Side-chain edits to a minibinder against a ribbon-helix-helix antitoxin protein

The surface that this binder covered was part helix and part loop. The helices offered small hydrophobic patches of valine, leucine and methionine among many charged and polar side chains, while the loops presented a tyrosine and stretches of backbone available for hydrogen bonding. That surface belonged to a ribbon-helix-helix domain protein, the antitoxin component of a toxin-antitoxin system, and the sequence used may be just one domain of it.

Target sequence: MINKNERTVETYKQAGATMRLTKSLINQLVVDISPVLLAKDQDRLLKAMNMIDEVSSHAEDNMFKDHPQLNNHYIDVFYGDVSDEPRNEVDKKIIEMAKEVSDGLFTRKGN

Starting minibinder, 81 residues: LKELREAVLSELGKKALEVYEKIKDDPTAAQIFNRLMAQVKGSPDDEQKQYNIFYDIAYIFGAFESMRPLLDEFRALKRAD

The two are predicted to dock like this:
């Protein structure tokens, strides 16, 4: 774990944006890939999803321990889909950052 | 606050059963749901795991509108504890 003064609110928001995008994709993956998997591999996928969920919940706990002054809108940093209709300013910012993560995956930058 | 979080998880379980009634005729959806619920029932002492599985059910089966108020309440109660 990096030093406490480097675990800024912005660092947590960036991690949350990537996590919300990742979880949204994994939930969609469960739907899309299950028909072509044997039952054992379906179980493996759900276990992998549970492990990611556990990491997400610990990251949220760490965020509120490091920054106890944050308002309750910050429950949307690590949890939520990447919908087009944000519920508050935190949700809006995380969705925007998640779109940037997604765009960066498809974008090649030349200098 | 533990008793309140347990009550919210109980209500989420009821909402999940309503989701099942809508998708039970799709064998693939039913299998995914039943595997997720088996993990909830297999983890009676792990509130966070139960919550996360209910969150995944809401996303996978398109039930956020019905489940989101309870999902939000659980995390608010957890933080308040």
């Amino acid at each position: 774990m990096i030093n406490k003064n480097e675990r800024t609110v912005e660092t947590y928001k960036q991690a949350g944006a990537t996590m919300r995008l990742t979880k949204s994709l994994i939930n969609q993956l469960v739907v899309d890939i299950s028909p072509v998997l044997l039952a054992k591999d379906q179980d493996r996928l759900l276990k992998a999803m549970n492990m990611i969920d556990e990491v997400s919940s610990h990251a949220e706990d760490n965020m509120f321990k490091d920054h106890p002054q944050l308002n309750n809108h910050y429950i949307d940093v690590f949890y939520g889909d990447v919908s087009d209709e944000p519920r508050n300013e935190v949700d809006k910012k995380i969705i925007e950052m998640a779109k940037e993560v997604s765009d960066g995956l498809f974008t090649r930058k030349g200098n | 606050l533990k008793e309140l979080r347990e009550a919210v998880l109980s209500e989420l379980g009821k909402k999940a059963l309503e989701v099942y009634e809508k998708i039970k005729d799709d064998p693939t959806a039913a299998q995914i749901f039943n595997r997720l619920m088996a993990q909830v029932k297999g983890s009676p002492d792990d509130e966070q795991k139960q919550y996360n599985i209910f969150y995944d059910i809401a996303y996978i089966f398109g039930a956020f509108e019905s489940m989101r108020p309870l999902l939000d309440e659980f995390r608010a109660l957890k933080r308040a504890d």

All structures and binding effects described here were computed with a model, and none was measured.

In the starting complex, three binder helices faced the target. Helix 2 lay against target Val30, Pro35 and Leu46. Helix 3 reached target Asn27, Met49, Asp53 and the loop around Tyr79. Helix 4 met target Glu60, Asp61, Phe64 and the stretch from Pro68 to Ile75. In each trial, a script made one or more edits to the best binder so far, called the incumbent, and the result was compared with it.

Trial 1. Per the model, R79G probably lowered affinity for the target. Binder Arg79, near the end of helix 4, had rested against target Phe64 and formed hydrogen bonds to Asn72 and to the backbone of Pro68 and Leu70. Glycine kept no steady contact. Arginine carries several hydrogen-bond donors on a long stalk, which suits a loop with exposed carbonyls, and losing that attachment probably caused the decline. New hydrogen bonds from binder Gln48 and Asn52 to target Ser57 did not make up for it, and the starting design remained the incumbent.

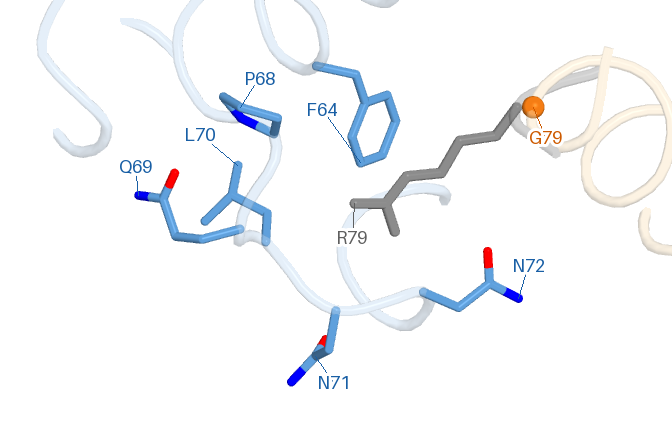
R79G beside target Phe64, Pro68, Leu70 and Asn72, with the old side chain in gray, the new residue in orange and the target's residues in blue. Dashes in these pictures mark polar contacts in a single prediction; the text goes by what most predictions agree on, which may be fewer bonds.

Trial 2. With A76I, binding was predicted to be better. Binder Ala76, on helix 4, had made no lasting contact with the target, whereas isoleucine reached target Asn72 and Ile75. The larger side chain probably bridged a gap that a methyl group could not. Elsewhere, binder Tyr59 gained a hydrogen bond to target Ser24, and binder Tyr55 lost touch with target Lys23. A76I was carried forward.

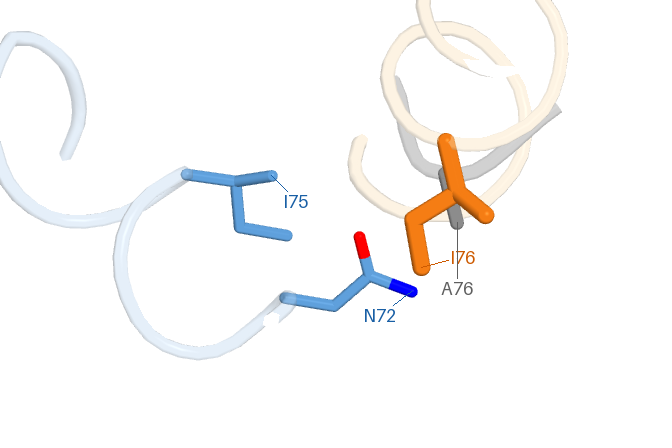
A76I with target Asn72 and Ile75.

Trial 3. The affinity prediction for N52K+I60S was a decline from the incumbent. Both positions lay on binder helix 3. Lys52 sat against target Asp53 as the asparagine had, without forming a salt bridge. Binder Ile60 had fitted against target Asn27 and Val30, but serine only grazed those residues, Val31 and Met49. A small polar group is a poor match for such a largely hydrophobic patch, which offers one explanation, although neither edit was tested alone. Both were dropped.

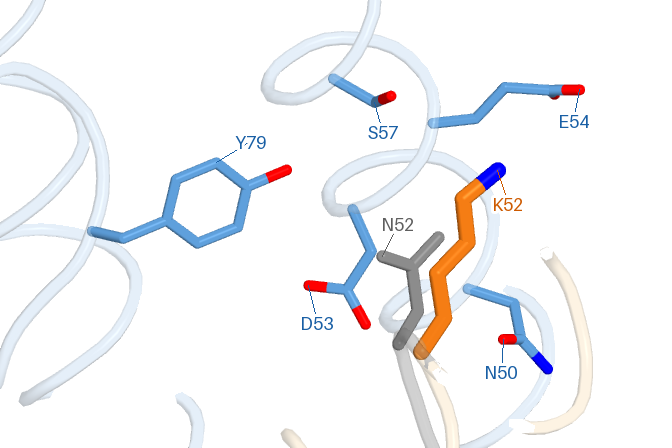
N52K with target Asn50, Asp53, Glu54, Ser57 and Tyr79.

Trial 4. In the modelled complex, Y55F was roughly affinity-neutral. Binder Tyr55, on helix 3, had leaned on target Tyr79 and made a hydrogen bond to the backbone of Gly80. Phenylalanine lacks the hydroxyl needed for that bond, but its ring lay against both residues. This suggested that the ring mattered more than the hydroxyl. The incumbent kept its tyrosine.

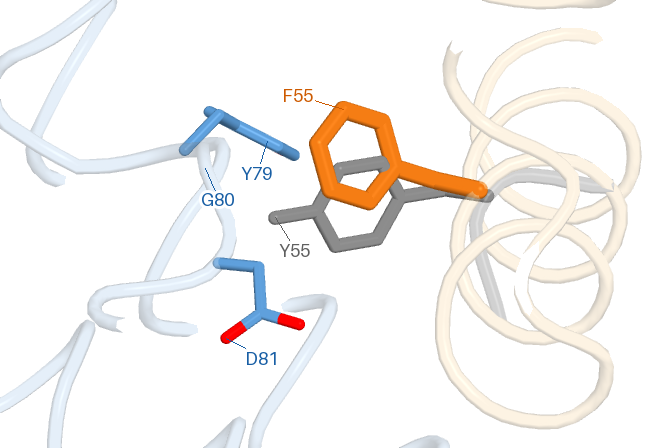
Y55F with target Tyr79, Gly80 and Asp81.

Trial 5. As I read the prediction, L17Y was a non-event for binding. Binder position 17 sat on helix 1, and neither leucine nor tyrosine held any steady contact with the target from there. The new ring presumably had nothing to add to the interface, and the edit was not kept.

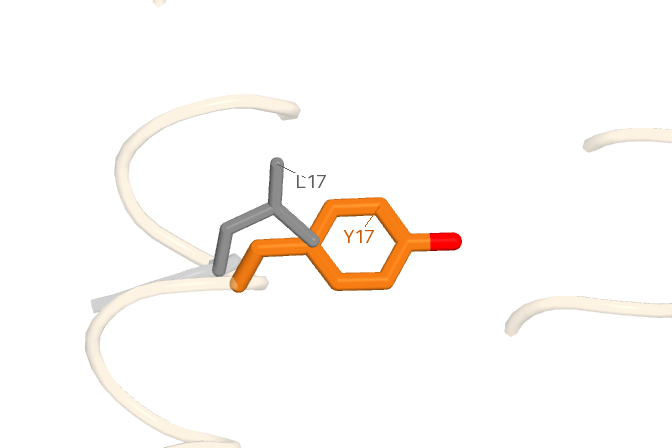
L17Y, with no target residue near enough to be drawn.

Trial 6. Relative to the incumbent, Y51H strengthened the predicted association with the target. In the incumbent, binder Tyr51 on helix 3 had only brushed target Tyr79, while histidine settled against it. The smaller ring may have fitted more easily beside that loop. The gain came even though binder Arg75 lost its packing against target Ile75 and binder Arg68 came near the like-charged target Arg20. Y51H joined A76I in the incumbent.

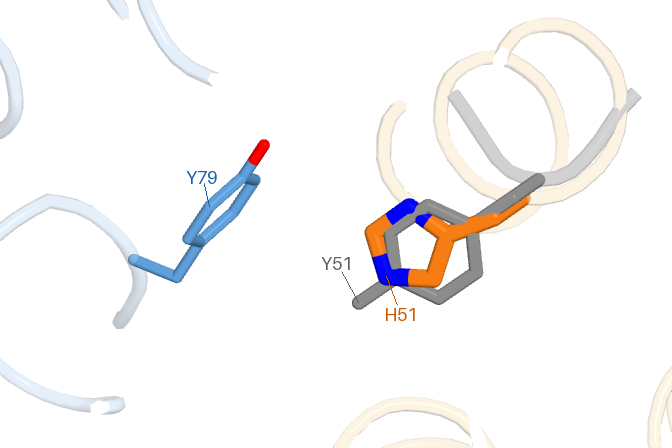
Y51H with target Tyr79.

Trial 7. According to the model, R35K+D56Q probably left affinity about where it was. On binder helix 2, Lys35 preserved the arginine's salt bridge to target Asp43, its hydrogen bond to Gln42 and its contact with Leu46, and it also bonded to the backbone of Ala39. On helix 3, binder Asp56 had sat near the negative charge of target Asp53. Glutamine removed that pairing of like charges, hydrogen-bonded to target Asn50 and Asp53, and stayed against Met49. Binder Ile32, meanwhile, lost contact with target Ser34. The tidier polar contacts brought no evident benefit, and neither edit was kept.

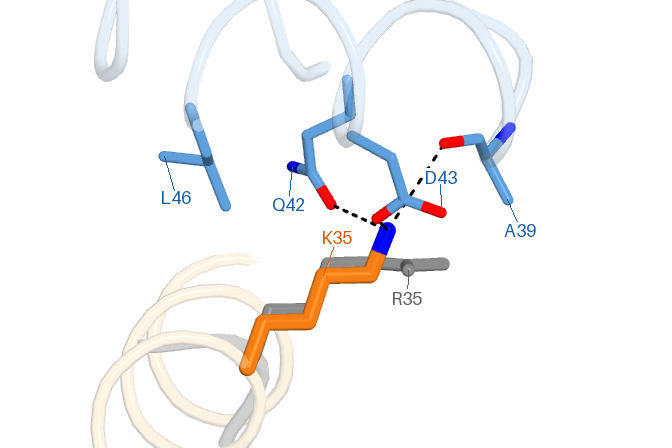
R35K with target Ala39, Gln42, Asp43 and Leu46.

Trial 8. With Y55R+R79Q, binding was expected to be far poorer. Binder Arg55 still touched target Tyr79 and gained a hydrogen bond to Asn27, but it lost the bond to Gly80 and put a positive charge beside Lys23. Binder Gln79 stayed against target Phe64 and bonded to Asp61, giving up the arginine's bonds to Pro68, Leu70 and Asn72. Disturbing two loop attachments at once could explain so large a drop, though this trial could not divide the cost between them. The incumbent stood.

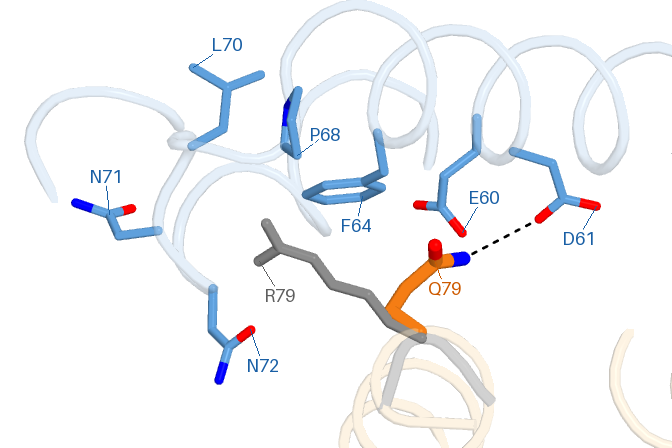
R79Q with target Asp61, Phe64, Pro68, Leu70 and Asn72.

Trial 9. Y55F, now made in the binder carrying His51, was again about neutral for predicted affinity. Phenylalanine once more traded the hydrogen bond to target Gly80 for contact with that residue, while staying against Tyr79. Binder Arg75 also regained its packing against target Ile75. The hydroxyl thus looked dispensable in two backgrounds, but removing it offered no advantage, and binder Tyr55 stayed.

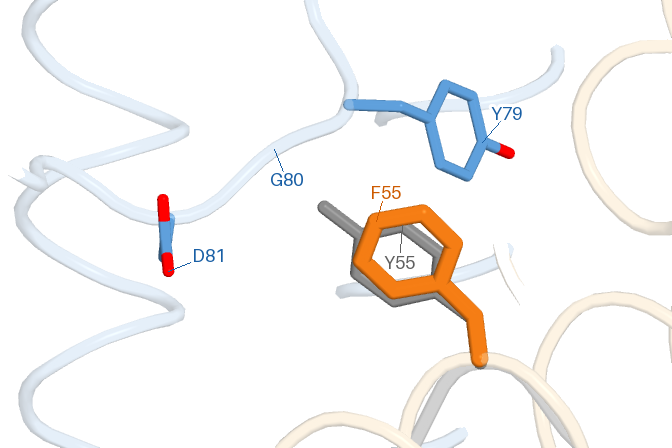
Y55F beside target Tyr79, Gly80 and Asp81.

Trial 10. The way I see the prediction, R35L+Y59G was a gain for binding. Binder Leu35 gave up the salt bridge to target Asp43 and the hydrogen bond to Gln42, and instead lay against both residues and Leu46. On helix 3, binder Tyr59 had touched target Ser24, Asn27 and Asp81, whereas glycine barely reached Asn27. Binder Gln39 also lost its hydrogen bond to target Asn50. In return, helix 2 made wider contact, with binder Thr28 meeting target Ser34 and binder Ile32 meeting target Gln42 and Leu46. Replacing two bulky side chains may have let that helix sit more snugly, but neither edit could be credited alone. Both were carried forward.

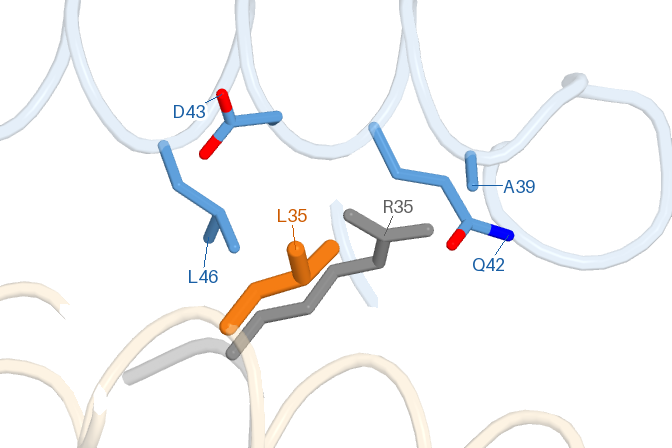
R35L with target Ala39, Gln42, Asp43 and Leu46.

Trial 11. Compared with the incumbent, D56N+F64L did not appreciably alter the modelled association. Binder Asp56 by now had a salt bridge to target Lys23 as well as its like-charged neighbour, Asp53. Asparagine hydrogen-bonded to both and remained against Met49, so an attraction and a repulsion may have been removed together. On helix 4, binder Leu64 touched target Asp81 just as phenylalanine had. Neither edit was adopted.

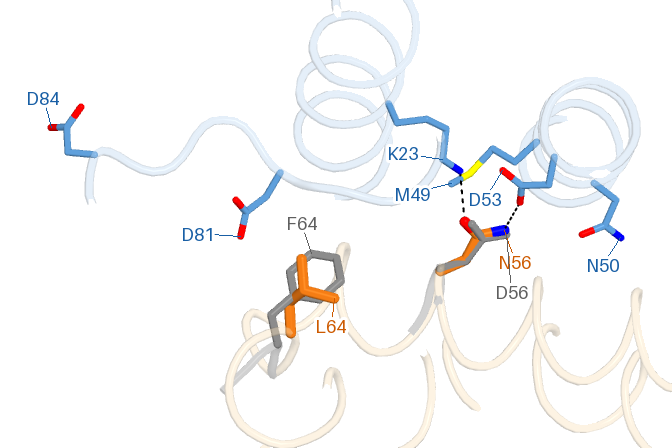
D56N+F64L with target Lys23, Met49, Asp53 and Asp81.

Trial 12. Per the model, R79K probably made little difference to affinity. Binder Lys79 kept the contact with target Phe64 and the hydrogen bond to the backbone of Leu70, but lost those to Pro68 and Asn72. Both glycine and glutamine had lost the Leu70 bond too, so a long, positive side chain that still reached this loop may have been enough. The incumbent retained arginine.

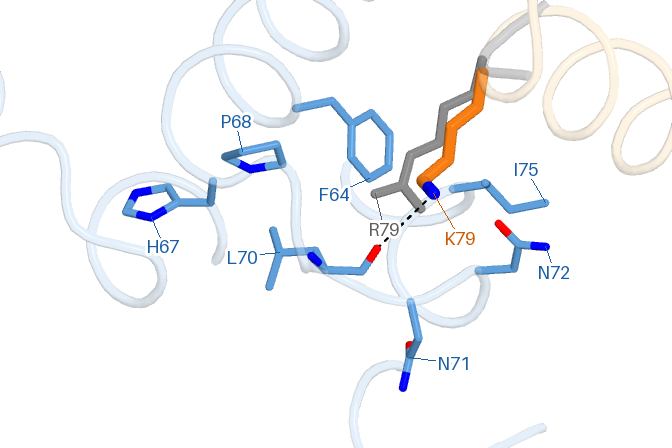
R79K with target Phe64, Pro68, Leu70 and Asn72.

Trial 13. With Y55R alone, binding was predicted to be poorer. Binder Tyr55 had been nestled among target Lys23, Tyr79 and Gly80. Arginine hydrogen-bonded to the backbone of Tyr79 and Gly80 but packed against Tyr79 only. Binder Asn52 switched its hydrogen bond from target Tyr79 to Ser57, and binder Arg68 exchanged salt bridges with target Asp76 and Asp91 for one with Asp81. Since phenylalanine had been tolerated twice, the likely lesson was that backbone hydrogen bonds could not replace an aromatic ring here. The edit was dropped.

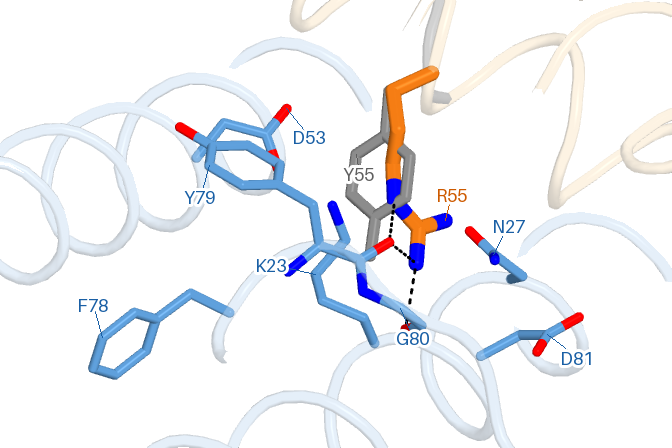
Y55R with target Lys23, Asn27, Tyr79, Gly80 and Asp81.

Trial 14. The affinity prediction for I76E showed no real departure from the incumbent. Binder Glu76 lost the contact with target Asn72 but stayed against Ile75, perhaps through the methylene groups of its side chain. Together with the earlier gain over alanine, this suggested that reaching target Ile75 mattered more than being wholly hydrophobic. Isoleucine stayed.

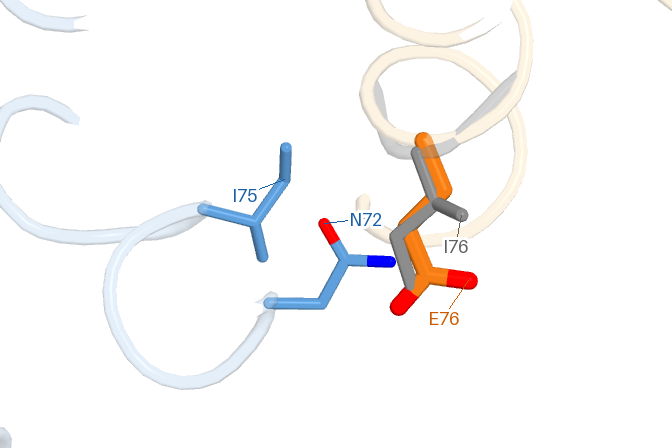
I76E with target Asn72 and Ile75.

Trial 15. In the computed complex, L36V+R75M was a strongly affinity-reducing change. On helix 2, binder Val36 still touched target Leu46, as leucine had. On helix 4, binder Arg75 had formed a salt bridge with target Glu60, bonded to the backbone of Ile75 and lain against Ile75 and Tyr79. Methionine, which has neither the charge nor the side-chain donors, held no steady contact. Binder Arg68 also lost its salt bridges, and binder Ile76 left target Asn72. The contacts pointed to R75M as the likelier cause, though a cost from the shorter valine could not be excluded. Both edits were discarded.

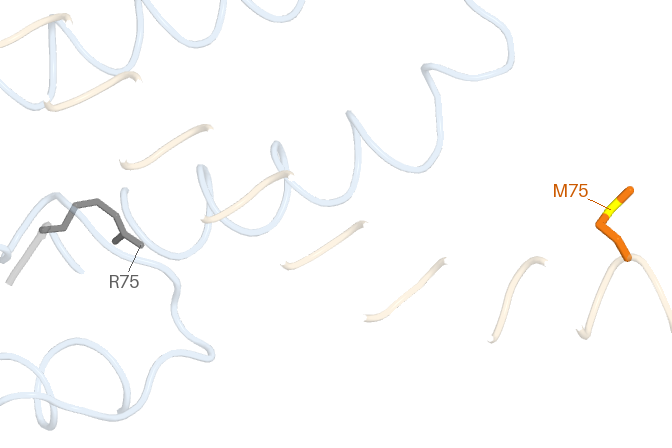
R75M, with the old binder laid onto the new pose and no target residue near enough to be drawn.

Trial 16. As I read it, L35V+K49Y was a large loss for predicted binding. Binder Leu35 had rested on target Gln42, Asp43 and Leu46, and binder Lys49, on helix 3, had touched target Asn50. The model could not place the edited binder reliably, so there were no new contacts to explain the result or to implicate one edit over the other. The incumbent was unchanged.

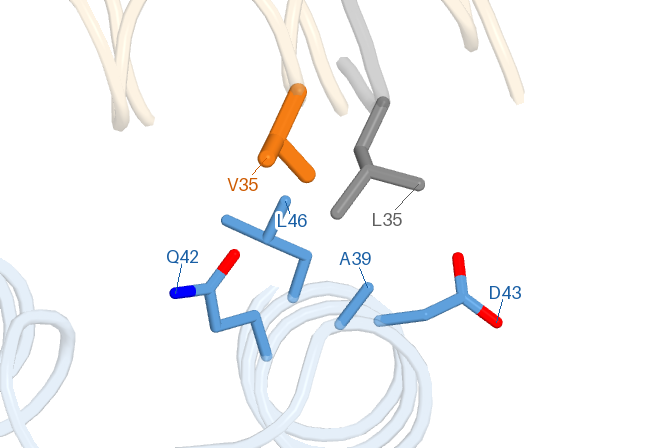
L35V with target Ala39, Gln42, Asp43 and Leu46.

The best design overall was the incumbent from trial 10, which carried R35L+Y51H+Y59G+A76I and was predicted to bind far better than the starting design.

Final sequence: LKELREAVLSELGKKALEVYEKIKDDPTAAQIFNLLMAQVKGSPDDEQKQHNIFYDIAGIFGAFESMRPLLDEFRILKRAD

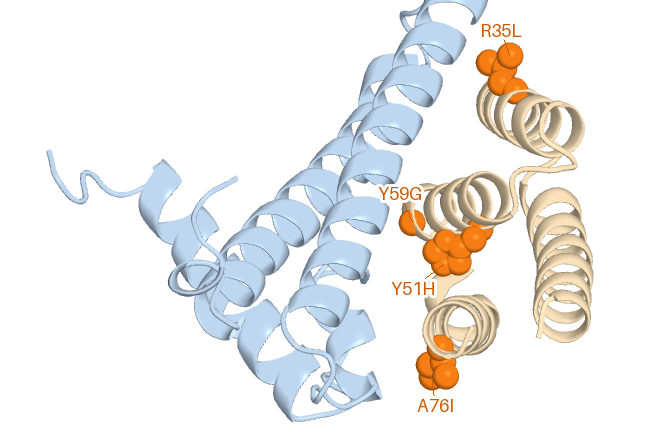
The whole final complex, with the target in pale blue, the binder in pale orange and the side chains that differ from the start as orange spheres.

Against this target, the predictions favored a binder that held the loops and packed closely against the helices. On binder helix 4, that meant an arginine at 75 to meet target Glu60 and the Ile75 backbone, a side chain at 76 large enough to reach target Ile75, and arginine or lysine at 79 to reach the backbone around target Leu70. On helix 3, they favored rings beside target Tyr79, namely histidine at 51 and tyrosine or phenylalanine at 55. The best design also covered target Val30, Leu46 and Met49 with the hydrophobic binder residues Ile32, Leu35, Leu36 and Ile60, although the gain with Leu35 was seen only alongside Gly59.

The clearest things to avoid in the binder were glycine at 79 and arginine at 55, each of which lowered predicted affinity on its own. Paired edits also cast suspicion on a small polar residue at 60, an uncharged one at 75, and valine at 35 combined with tyrosine at 49. Extra hydrogen bonds around binder position 56 came with no predicted gain, so the predictions gave more reason to preserve the packing and the loop attachments than to add polar contacts.